# Mutations in an antibody Fv modelled against a DUF2190 family protein

Target, the DUF2190 family protein from Mailhella massiliensis: MSYFEIPRKTFVAGAAIECNTLVSLTADGVVPCTAETLPVGVAETQAHDAEDVVGVRLINASGTVEVLCSGAVAVGDKLSPAANGAVAKSTALPVCGIALTAGEDGSLVEMMPLLNLQATE

Starting Fv, numbered sequentially along each chain: VH: QVQLQQSGAELARPGASVKLSCKASGYTSTYGARNWVKQRTGQGLEWIGEIYLDSGFSYYNEKFKGKATLTADKSSSTAYMQLSSLTSEDSAVYFCTRAEYIEEFGARLFAYWGQGTLVTVSA VL: QAVVTQESALTTSPGETVTLTCRSSTGAITRYHYANWVQEKPDHLFTGLIGGTSYRAPGVPARFSGSLIGDKAALTITGAQTEDEAIYFCALIYAGPSVFGGGTKLTVL

Predicted structure:
């Protein structure tokens, strides 16, 4: 009857990870997401080093997350992964969410996750 | 014009701690990532870490974890770096730099640098 | 941990074109490493020249350009000036850390 489950998973970290950053999956665990990699979620805890555990709210979870932004973000902007596990205003695919709040460079912004991949091959 | 003013030279003994400061001033935004860089005499630059003044988010070079602690005061646009358990290997000039975000390129630029703070650790 | 390697020293003459390079131990440098070039002149005077591989900072002379050449990042000075004698550092941004190279001492004779 009661549904409190939000898709979350504990991962082994492959590097240091900060809370409120996007992470991507590698053979050695999760690492900070970059503009070249696809996010699996947003870190909800910190990993100080490789081999620590980190709680990740999966990118396909319902609801919203707070995430670090690079550069200014306006309400309604499409967001894509940027360096250091941040999101930035999108210029291209993939898109990982929509900004629900505005922020300046280095703010935490509320994002509605929306994974839009170019799934053509 | 953005200017980064760093605190003055430090003379410390082994085992002590020092806290360096880096204040941004000028007409443009004072927020964003403040980066710290170490330069020993006759050697290159080592990136220590970064801190965003707005969120307090920080990230460290693994080599400097446990050595450096980054903090910030958003209201004064000042970033701080504490160096602990000092040894002779910590004797260096420490720079702060603000990484400008270039929206058109989606990239950071280490455009503005502080004047450096000399830290000398001697017995 | 990534190592960024640069030429230790280069010599050029006024009016010549010189290219400084930057290599990563982890593989090819791409636009997603956001290569930076920083100039150090005497008394620790640092000036950012280039970011994001090729973006020239405001006020930087047009003779400075950044690019990718093969697997490397490159800083090209087209028509070197005597005032360009300095140390030039490459910096790369990885997933997480930024990494500086050892610097290239450019001598203009």
């Amino acid at each position: 009857m009661s549904y409190f489950e939000i898709p979350r998973k504990t991962f082994v970290a492959g590097a240091a990870i900060e809370c409120n950053t996007l992470v991507s999956l590698t053979a050695d665990g999760v690492v900070p997401c970059t503009a070249e990699t696809l996010p699996v979620g947003v870190a909800e805890t910190q990993a100080h080093d490789a081999e620590d555990v980190v709680g990740v709210r999966l990118i396909n979870a319902s609801g919203t997350v707070e995430v670090l932004c690079s550069g200014a973000v306006a309400v309604g902007d499409k967001l894509s992964p940027a360096a250091n596990g941040a999101v930035a205003k999108s210029t291209a695919l993939p898109v990982c969410g929509i900004a629900l709040t505005a922020g300046e460079d280095g703010s935490l912004v509320e994002m509605m996750p929306l994974l839009n991949l170019q799934a053509t091959e | 014009q953005v200017q980064l003013q760093q605190s003055g030279a430090e003379l410390a003994r082994p085992g002590a701690s020092v806290k360096l400061s880096c204040k941004a001033s000028g007409y443009t935004s004072t927020y964003g990532a403040r980066n710290w860089v170490k330069q020993r005499t006759g050697q290159g630059l080592e990136w220590i870490g970064e801190i965003y003044l707005d969120s307090g988010f920080s990230y460290y070079n693994e080599k400097f974890k446990g050595k450096a602690t980054l903090t910030a005061d958003k209201s004064s646009s000042t970033a701080y770096m504490q160096l602990s358990s000092l040894t002779s290997e910590d004797s260096a000039v420490y720079f702060c730099t603000r990484a400008e975000y270039i929206e058109e390129f989606g990239a950071r630029l280490f455009a503005y640098w502080g004047q450096g703070t000399l830290v000398t650790v001697s017995a | 941990q990534a190592v960024v390697t640069q030429e230790s020293a280069l010599t050029t003459s006024p009016g010549e074109t010189v290219t400084l390079t930057c290599r990563s131990s982890t593989g090819a440098i791409t636009r997603y490493h956001y290569a930076n070039w920083v100039q150090e002149k005497p008394d620790h005077l640092f000036t950012g020249l280039i970011g994001g591989t090729s973006y020239r900072a405001p006020g930087v002379p047009a003779r400075f350009s950044g690019s990718l050449i093969g697997d490397k990042a490159a800083l090209t000075i087209t028509g070197a000036q005597t005032e360009d004698e300095a140390i030039y550092f490459c910096a790369l941004i990885y997933a997480g850390p930024s990494v500086f190279g050892g610097g290239t001492k450019l001598t203009v004779l």

All structures were predicted, and effects on binding were computed from them rather than measured.

## Step 1: histidine in place of VH Tyr31, lysine in place of VH Asp54, valine in place of VH Ser55

The three mutations gave a better predicted binder than the starting design and were carried forward as the current lead. In CDR-H1, VH His31 kept tyrosine's packing against target Glu104 and also reached Asp105. In CDR-H2, VH Lys54 exchanged a hydrogen bond to target Ser107 for a salt bridge with Glu104 and packing on Gly106 and Ser107. VH Val55 gave up serine's hydrogen bond to the target Gly106 backbone and rested on Ser107 and Leu108.

New hydrogen bonds joined VH Gly32, Ser58 and Tyr59 to target Asp105, Glu18 and Asn84, respectively, while VH Lys65 lost one to target His48. A positive charge beside an acidic loop and a nonpolar group beside leucine were both plausible gains, but this step did not separate them.

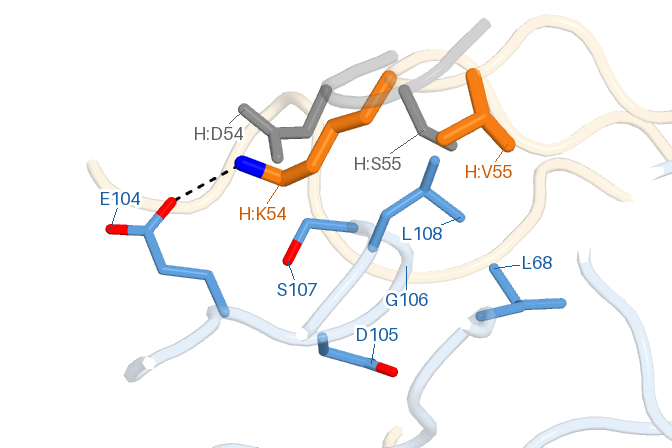
Lysine in place of VH Asp54 and valine in place of VH Ser55 near target Glu104 to Leu108, with old side chains gray, new ones orange and target residues blue. These views use one predicted model apiece and draw its polar contacts as dashes; a bond that most other predictions lack is treated as absent in the text.

## Step 2: histidine in place of VH Gly32

Against the target, this CDR-H1 variant was predicted to perform worse than the current lead. The VH Gly32 backbone had hydrogen-bonded to target Asp105, whereas histidine only grazed it. VH His31 gained a hydrogen bond to target Glu104, but VH Lys54 came away from target Gly106. The bulky ring probably hindered the close backbone approach that glycine allowed.

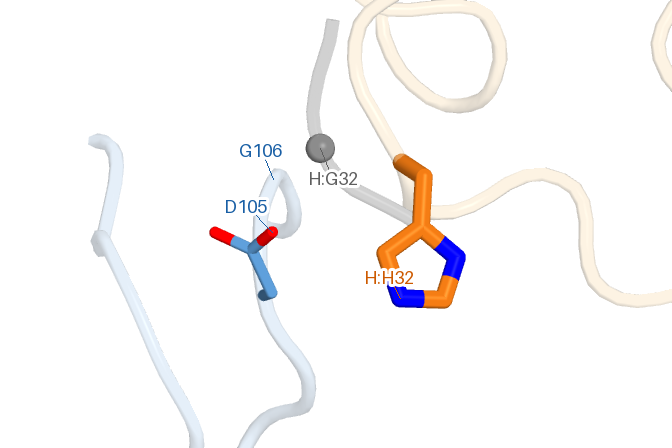
Histidine in place of VH Gly32, with target Asp105 and Gly106.

## Step 3: leucine in place of VL Ala95

In this CDR-L3 variant, modelled binding was far weaker than in the current lead. Alanine had only brushed target Thr34; leucine found no lasting contact, and the binder shifted. The larger side chain may have been hard to accommodate, although the contacts did not establish a cause.

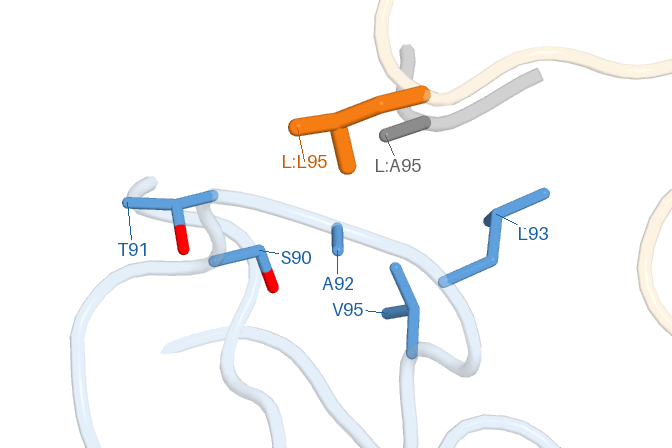
Leucine in place of VL Ala95, with the earlier binder laid onto the new pose near target Ser90 to Leu93.

## Step 4: serine in place of VH Lys54, tryptophan in place of VH Phe57, glutamine in place of VL Tyr34

Computationally, this binder compared very unfavorably with the current lead, and no reliable complex emerged. Serine removed the charge that VH Lys54 had paired with target Glu104. Tryptophan enlarged a CDR-H2 ring that had fitted against target Glu18, Thr21, Leu68 and Leu108. VL Tyr34, in CDR-L1, had scarcely reached target Ala35. The loss could not be assigned to one mutation.

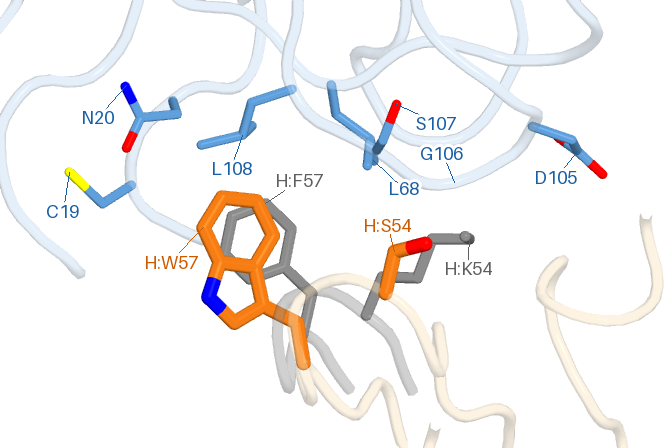
Tryptophan in place of VH Phe57 and serine in place of VH Lys54, near target Leu68 and Asp105 to Leu108.

## Step 5: serine in place of VL Tyr32

The predicted affinity of this CDR-L1 variant was about the same as that of the current lead, which was retained. Tyrosine had lain against target Ala35 and Glu36, while serine kept only Glu36. VH Gly32 also lost one hydrogen bond to target Asp105. The aromatic ring seemed to contribute little here.

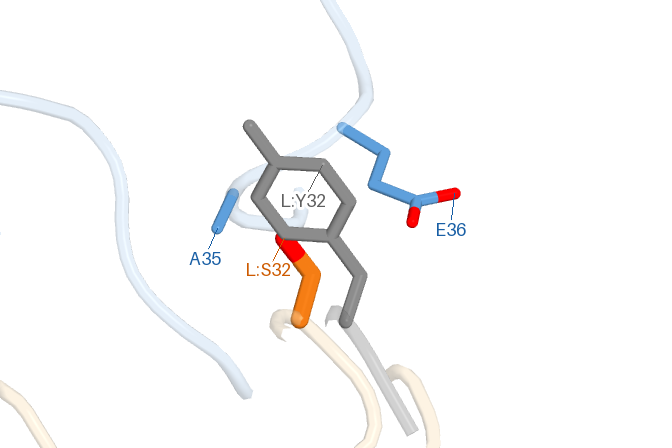
Serine in place of VL Tyr32, with target Ala35 and Glu36.

## Step 6: asparagine in place of VL Gly96

With this CDR-L3 mutation, computed affinity rose, and the variant became the current lead. Glycine had been in marginal contact with target Asn84, but asparagine had no persistent partner, and VH Gly32 lost one hydrogen bond to target Asp105. The contacts did not explain the gain; an effect on loop shape was one possibility.

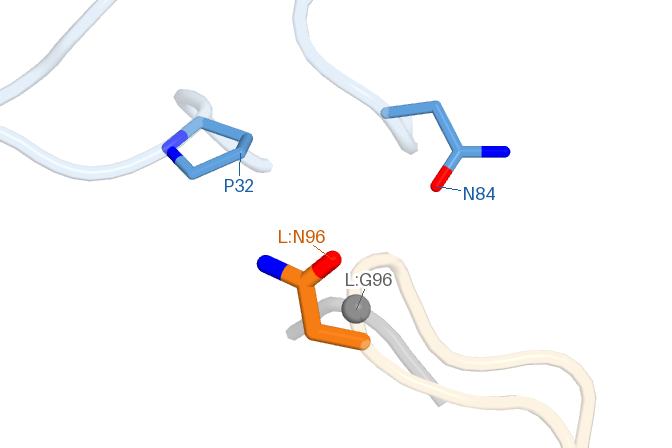
Asparagine in place of VL Gly96, with target Pro32 and Asn84.

## Step 7: serine in place of VH Tyr101

This CDR-H3 mutation gave a worse predicted binder than the current lead. Tyrosine had packed on target Gly71. Serine instead hydrogen-bonded to target Ser70 and, through its backbone, to Asp105, which VH Lys54 now also touched. A ring can lie closely over glycine, and the added polar contacts apparently did not repay its loss.

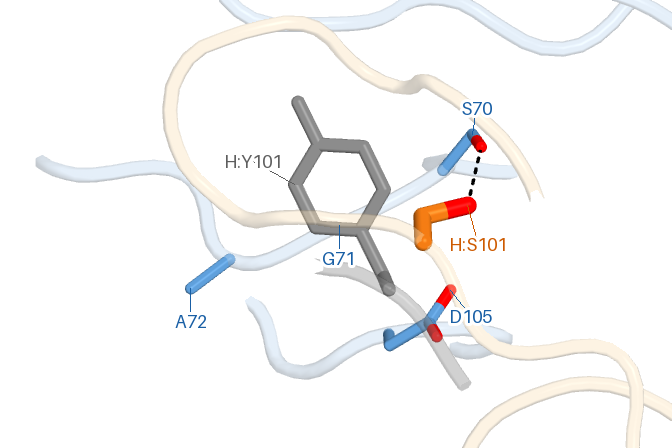
Serine in place of VH Tyr101, with target Ser70, Gly71, Ala72 and Asp105.

## Step 8: glutamate in place of VH Tyr101, lysine in place of VH Glu103, lysine in place of VL Arg31

In the model, this variant performed far worse than the current lead. The binder adopted another pose, with VH Glu101 displaced from target Gly71 to the fringe of Leu114 and Asn116. VH Lys103 skimmed target Asn116, and VL Lys31 had no stable contact; their predecessors had made only glancing ones. Replacing the ring with an acid near target Asp105 may have contributed, but this was not isolated.

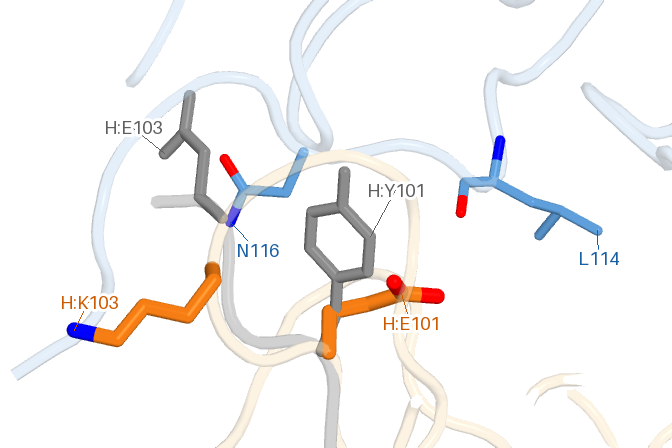
Glutamate in place of VH Tyr101 and lysine in place of VH Glu103, with the earlier binder laid onto the new pose near target Leu114 and Asn116.

## Step 9: serine in place of VH Val55

With this reversion, predicted binding was much weaker than in the current lead, and the binder could not be placed with confidence. Valine's nonpolar packing on target Ser107 and Leu108 therefore appeared important in this background, even though serine had found a hydrogen bond in the starting design.

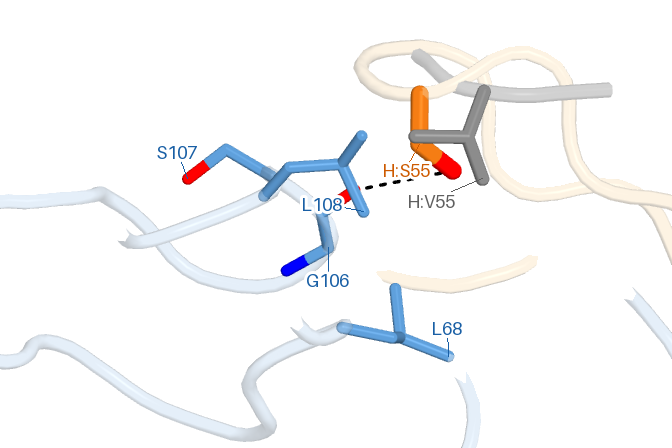
Serine in place of VH Val55, with target Leu68 and Gly106 to Leu108.

## Step 10: tyrosine in place of VH Lys54

Computationally, the tyrosine variant bound far less favorably than the current lead and had no dependable pose. Lysine had combined a salt bridge to target Glu104 with packing along Gly106 and Ser107. A rigid, neutral ring presumably could not reproduce that combination.

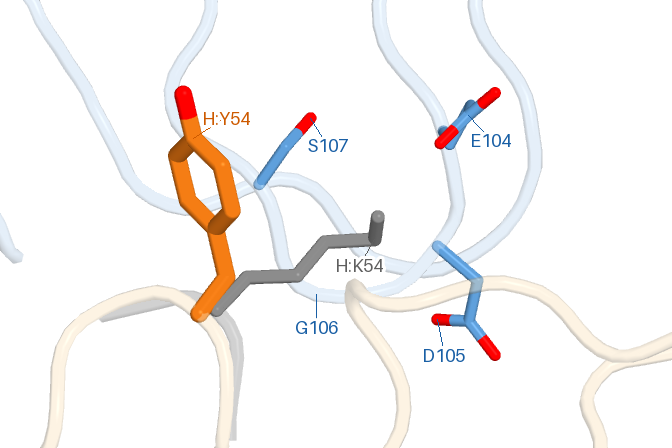
Tyrosine in place of VH Lys54, laid onto the earlier pose beside target Glu104 to Ser107.

## Step 11: tyrosine in place of VH His31, serine in place of VH Val55, glycine in place of VL Ala95

This variant's expected affinity was far below that of the current lead, and its placement was uncertain. VH His31 had packed on target Glu104 and Asp105, while VL Ala95 had held no regular contact. Serine at VH position 55 had caused a similar loss alone, so little could be inferred about the other mutations.

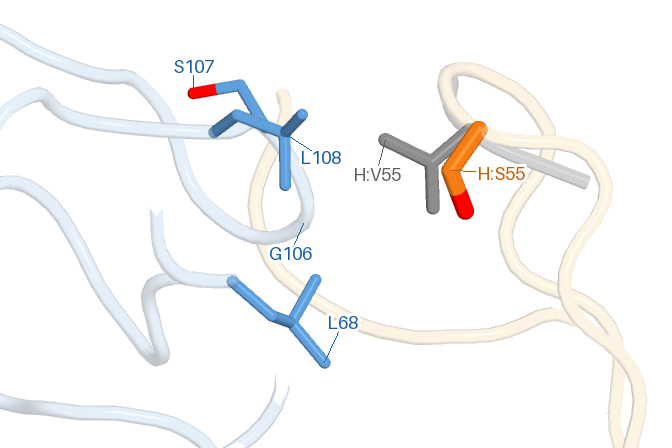
Serine in place of VH Val55, with the variant laid onto the earlier pose near target Leu68 and Gly106 to Leu108.

## Step 12: aspartate in place of VH His31, tyrosine in place of VH Arg108, glycine in place of VL Ala95

With these mutations, modelled affinity fell steeply from that of the current lead. In CDR-H3, VH Arg108 had formed a salt bridge with target Asp105 and a hydrogen bond to Ser70. The binder now sat differently: VH Asp31 grazed target Leu117 and Gln118, VH Tyr108 grazed target Leu114, and the VL Gly95 backbone hydrogen-bonded to target Lys78. Adding an acid and removing a base probably disfavored the target's Glu104–Asp105 loop, though neither change was tested alone.

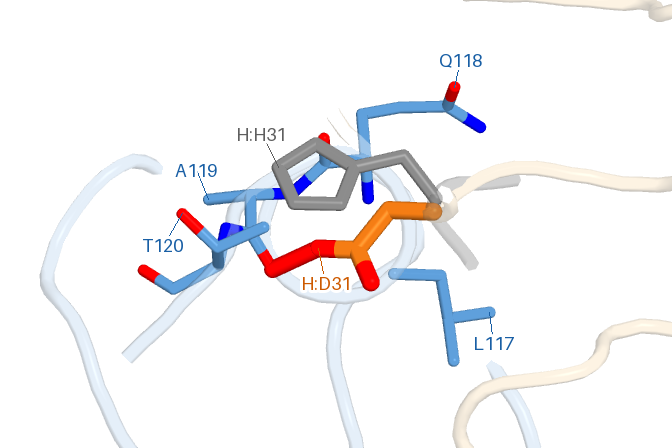
Aspartate in place of VH His31, with the earlier binder laid onto the new pose near target Leu117 to Thr120.

## Step 13: leucine in place of VH Lys54

Leucine gave a far worse predicted binder than the current lead, with no well-defined pose. It offered aliphatic surface but could not pair with target Glu104. Together with the tyrosine result, this suggested that lysine's charge and reach mattered more than packing alone.

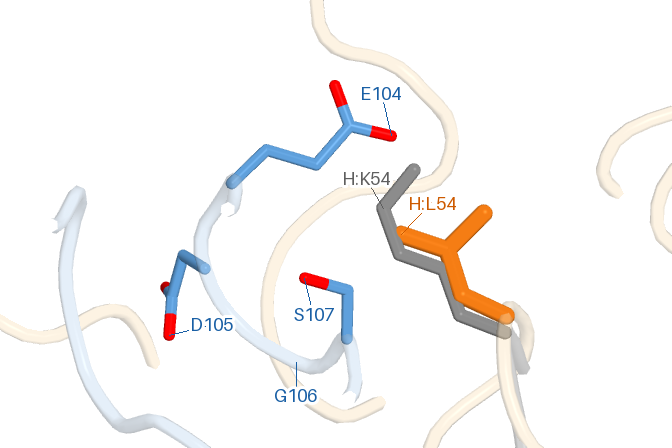
Leucine in place of VH Lys54, with target Glu104 to Ser107.

## Step 14: phenylalanine in place of VH Tyr52, serine in place of VL Thr30, glycine in place of VL Ala95

This variant was computed to perform worse than the current lead. In CDR-H2, VH Phe52 stayed against target Leu68 but lost tyrosine's hydrogen bond to Asn84 and its packing on Gly106. Both VL positions remained marginal or out of contact, and VH Gly32 regained a hydrogen bond to target Asp105. The missing hydroxyl was a plausible cause, although it was not isolated.

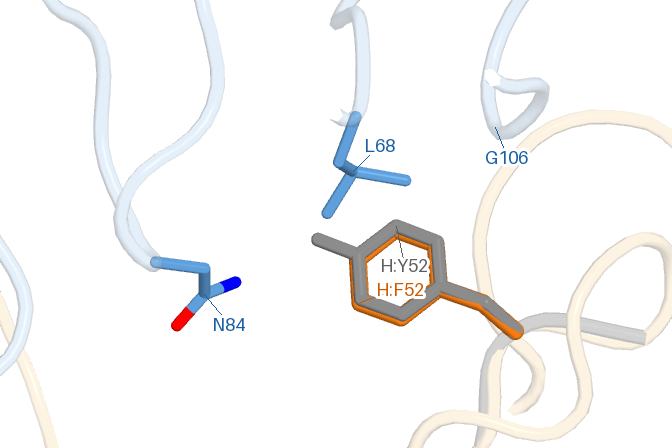
Phenylalanine in place of VH Tyr52, with target Leu68, Asn84 and Gly106.

## Step 15: methionine in place of VH Phe57

In the methionine variant, predicted binding was weaker than in the current lead. Methionine retained target Glu18, Thr21 and Leu68 and reached Asn20, but lost Leu108. VH Gly32 and Lys54 gained contacts with target Asp105. The flexible chain probably covered this patch less well than the flat ring.

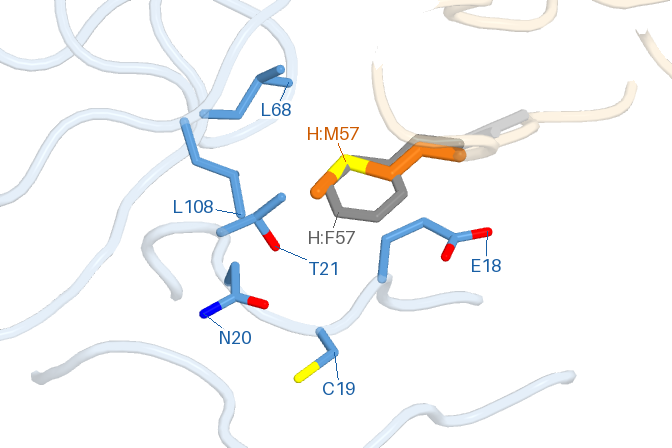
Methionine in place of VH Phe57, with target Glu18 to Thr21, Leu68 and Leu108.

## Final design and target preferences

The best design was that of step 6, carrying VH His31, Lys54 and Val55 and VL Asn96. It had a confidently modelled interface and was predicted to bind far better than the starting Fv.

Final Fv: VH: QVQLQQSGAELARPGASVKLSCKASGYTSTHGARNWVKQRTGQGLEWIGEIYLKVGFSYYNEKFKGKATLTADKSSSTAYMQLSSLTSEDSAVYFCTRAEYIEEFGARLFAYWGQGTLVTVSA VL: QAVVTQESALTTSPGETVTLTCRSSTGAITRYHYANWVQEKPDHLFTGLIGGTSYRAPGVPARFSGSLIGDKAALTITGAQTEDEAIYFCALIYANPSVFGGGTKLTVL

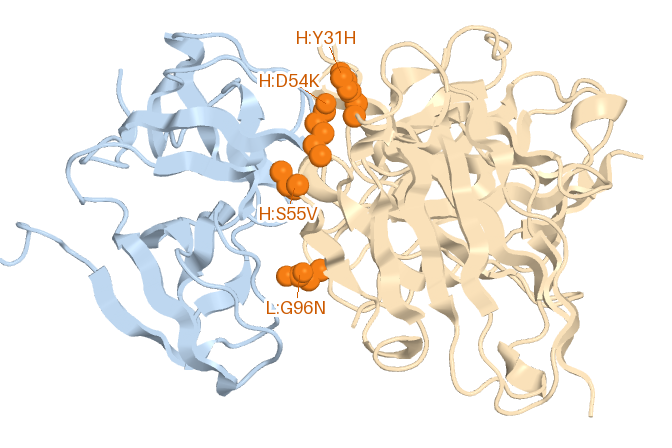
The final complex, with the target pale blue, the binder pale orange and side chains that differ from the start as orange spheres.

The predictions favored an interface carried mainly by VH. At the acidic target loop, they favored VH Lys54 against Glu104, VH Arg108 against Asp105, and VH Gly32 for a backbone approach, with VH His31 alongside. On the target strands, they favored compact, nonpolar VH Val55 against Leu108 and aromatic VH Phe57 across Thr21, Leu68 and Leu108. VH Tyr101 covered target Gly71, while VH Glu50, Tyr52 and Tyr59 hydrogen-bonded to target Asn84. Support for VH His31, Tyr52 and Arg108 came only from contacts and combined mutations. VL position 32 tolerated serine, and VL Asn96 was favored for unclear reasons.

The predictions disfavored neutral residues at VH position 54, serine at VH positions 55 and 101, methionine at VH position 57, and added bulk at VH position 32 or VL position 95. Less certainly, they argued against new acids near target Glu104 and Asp105.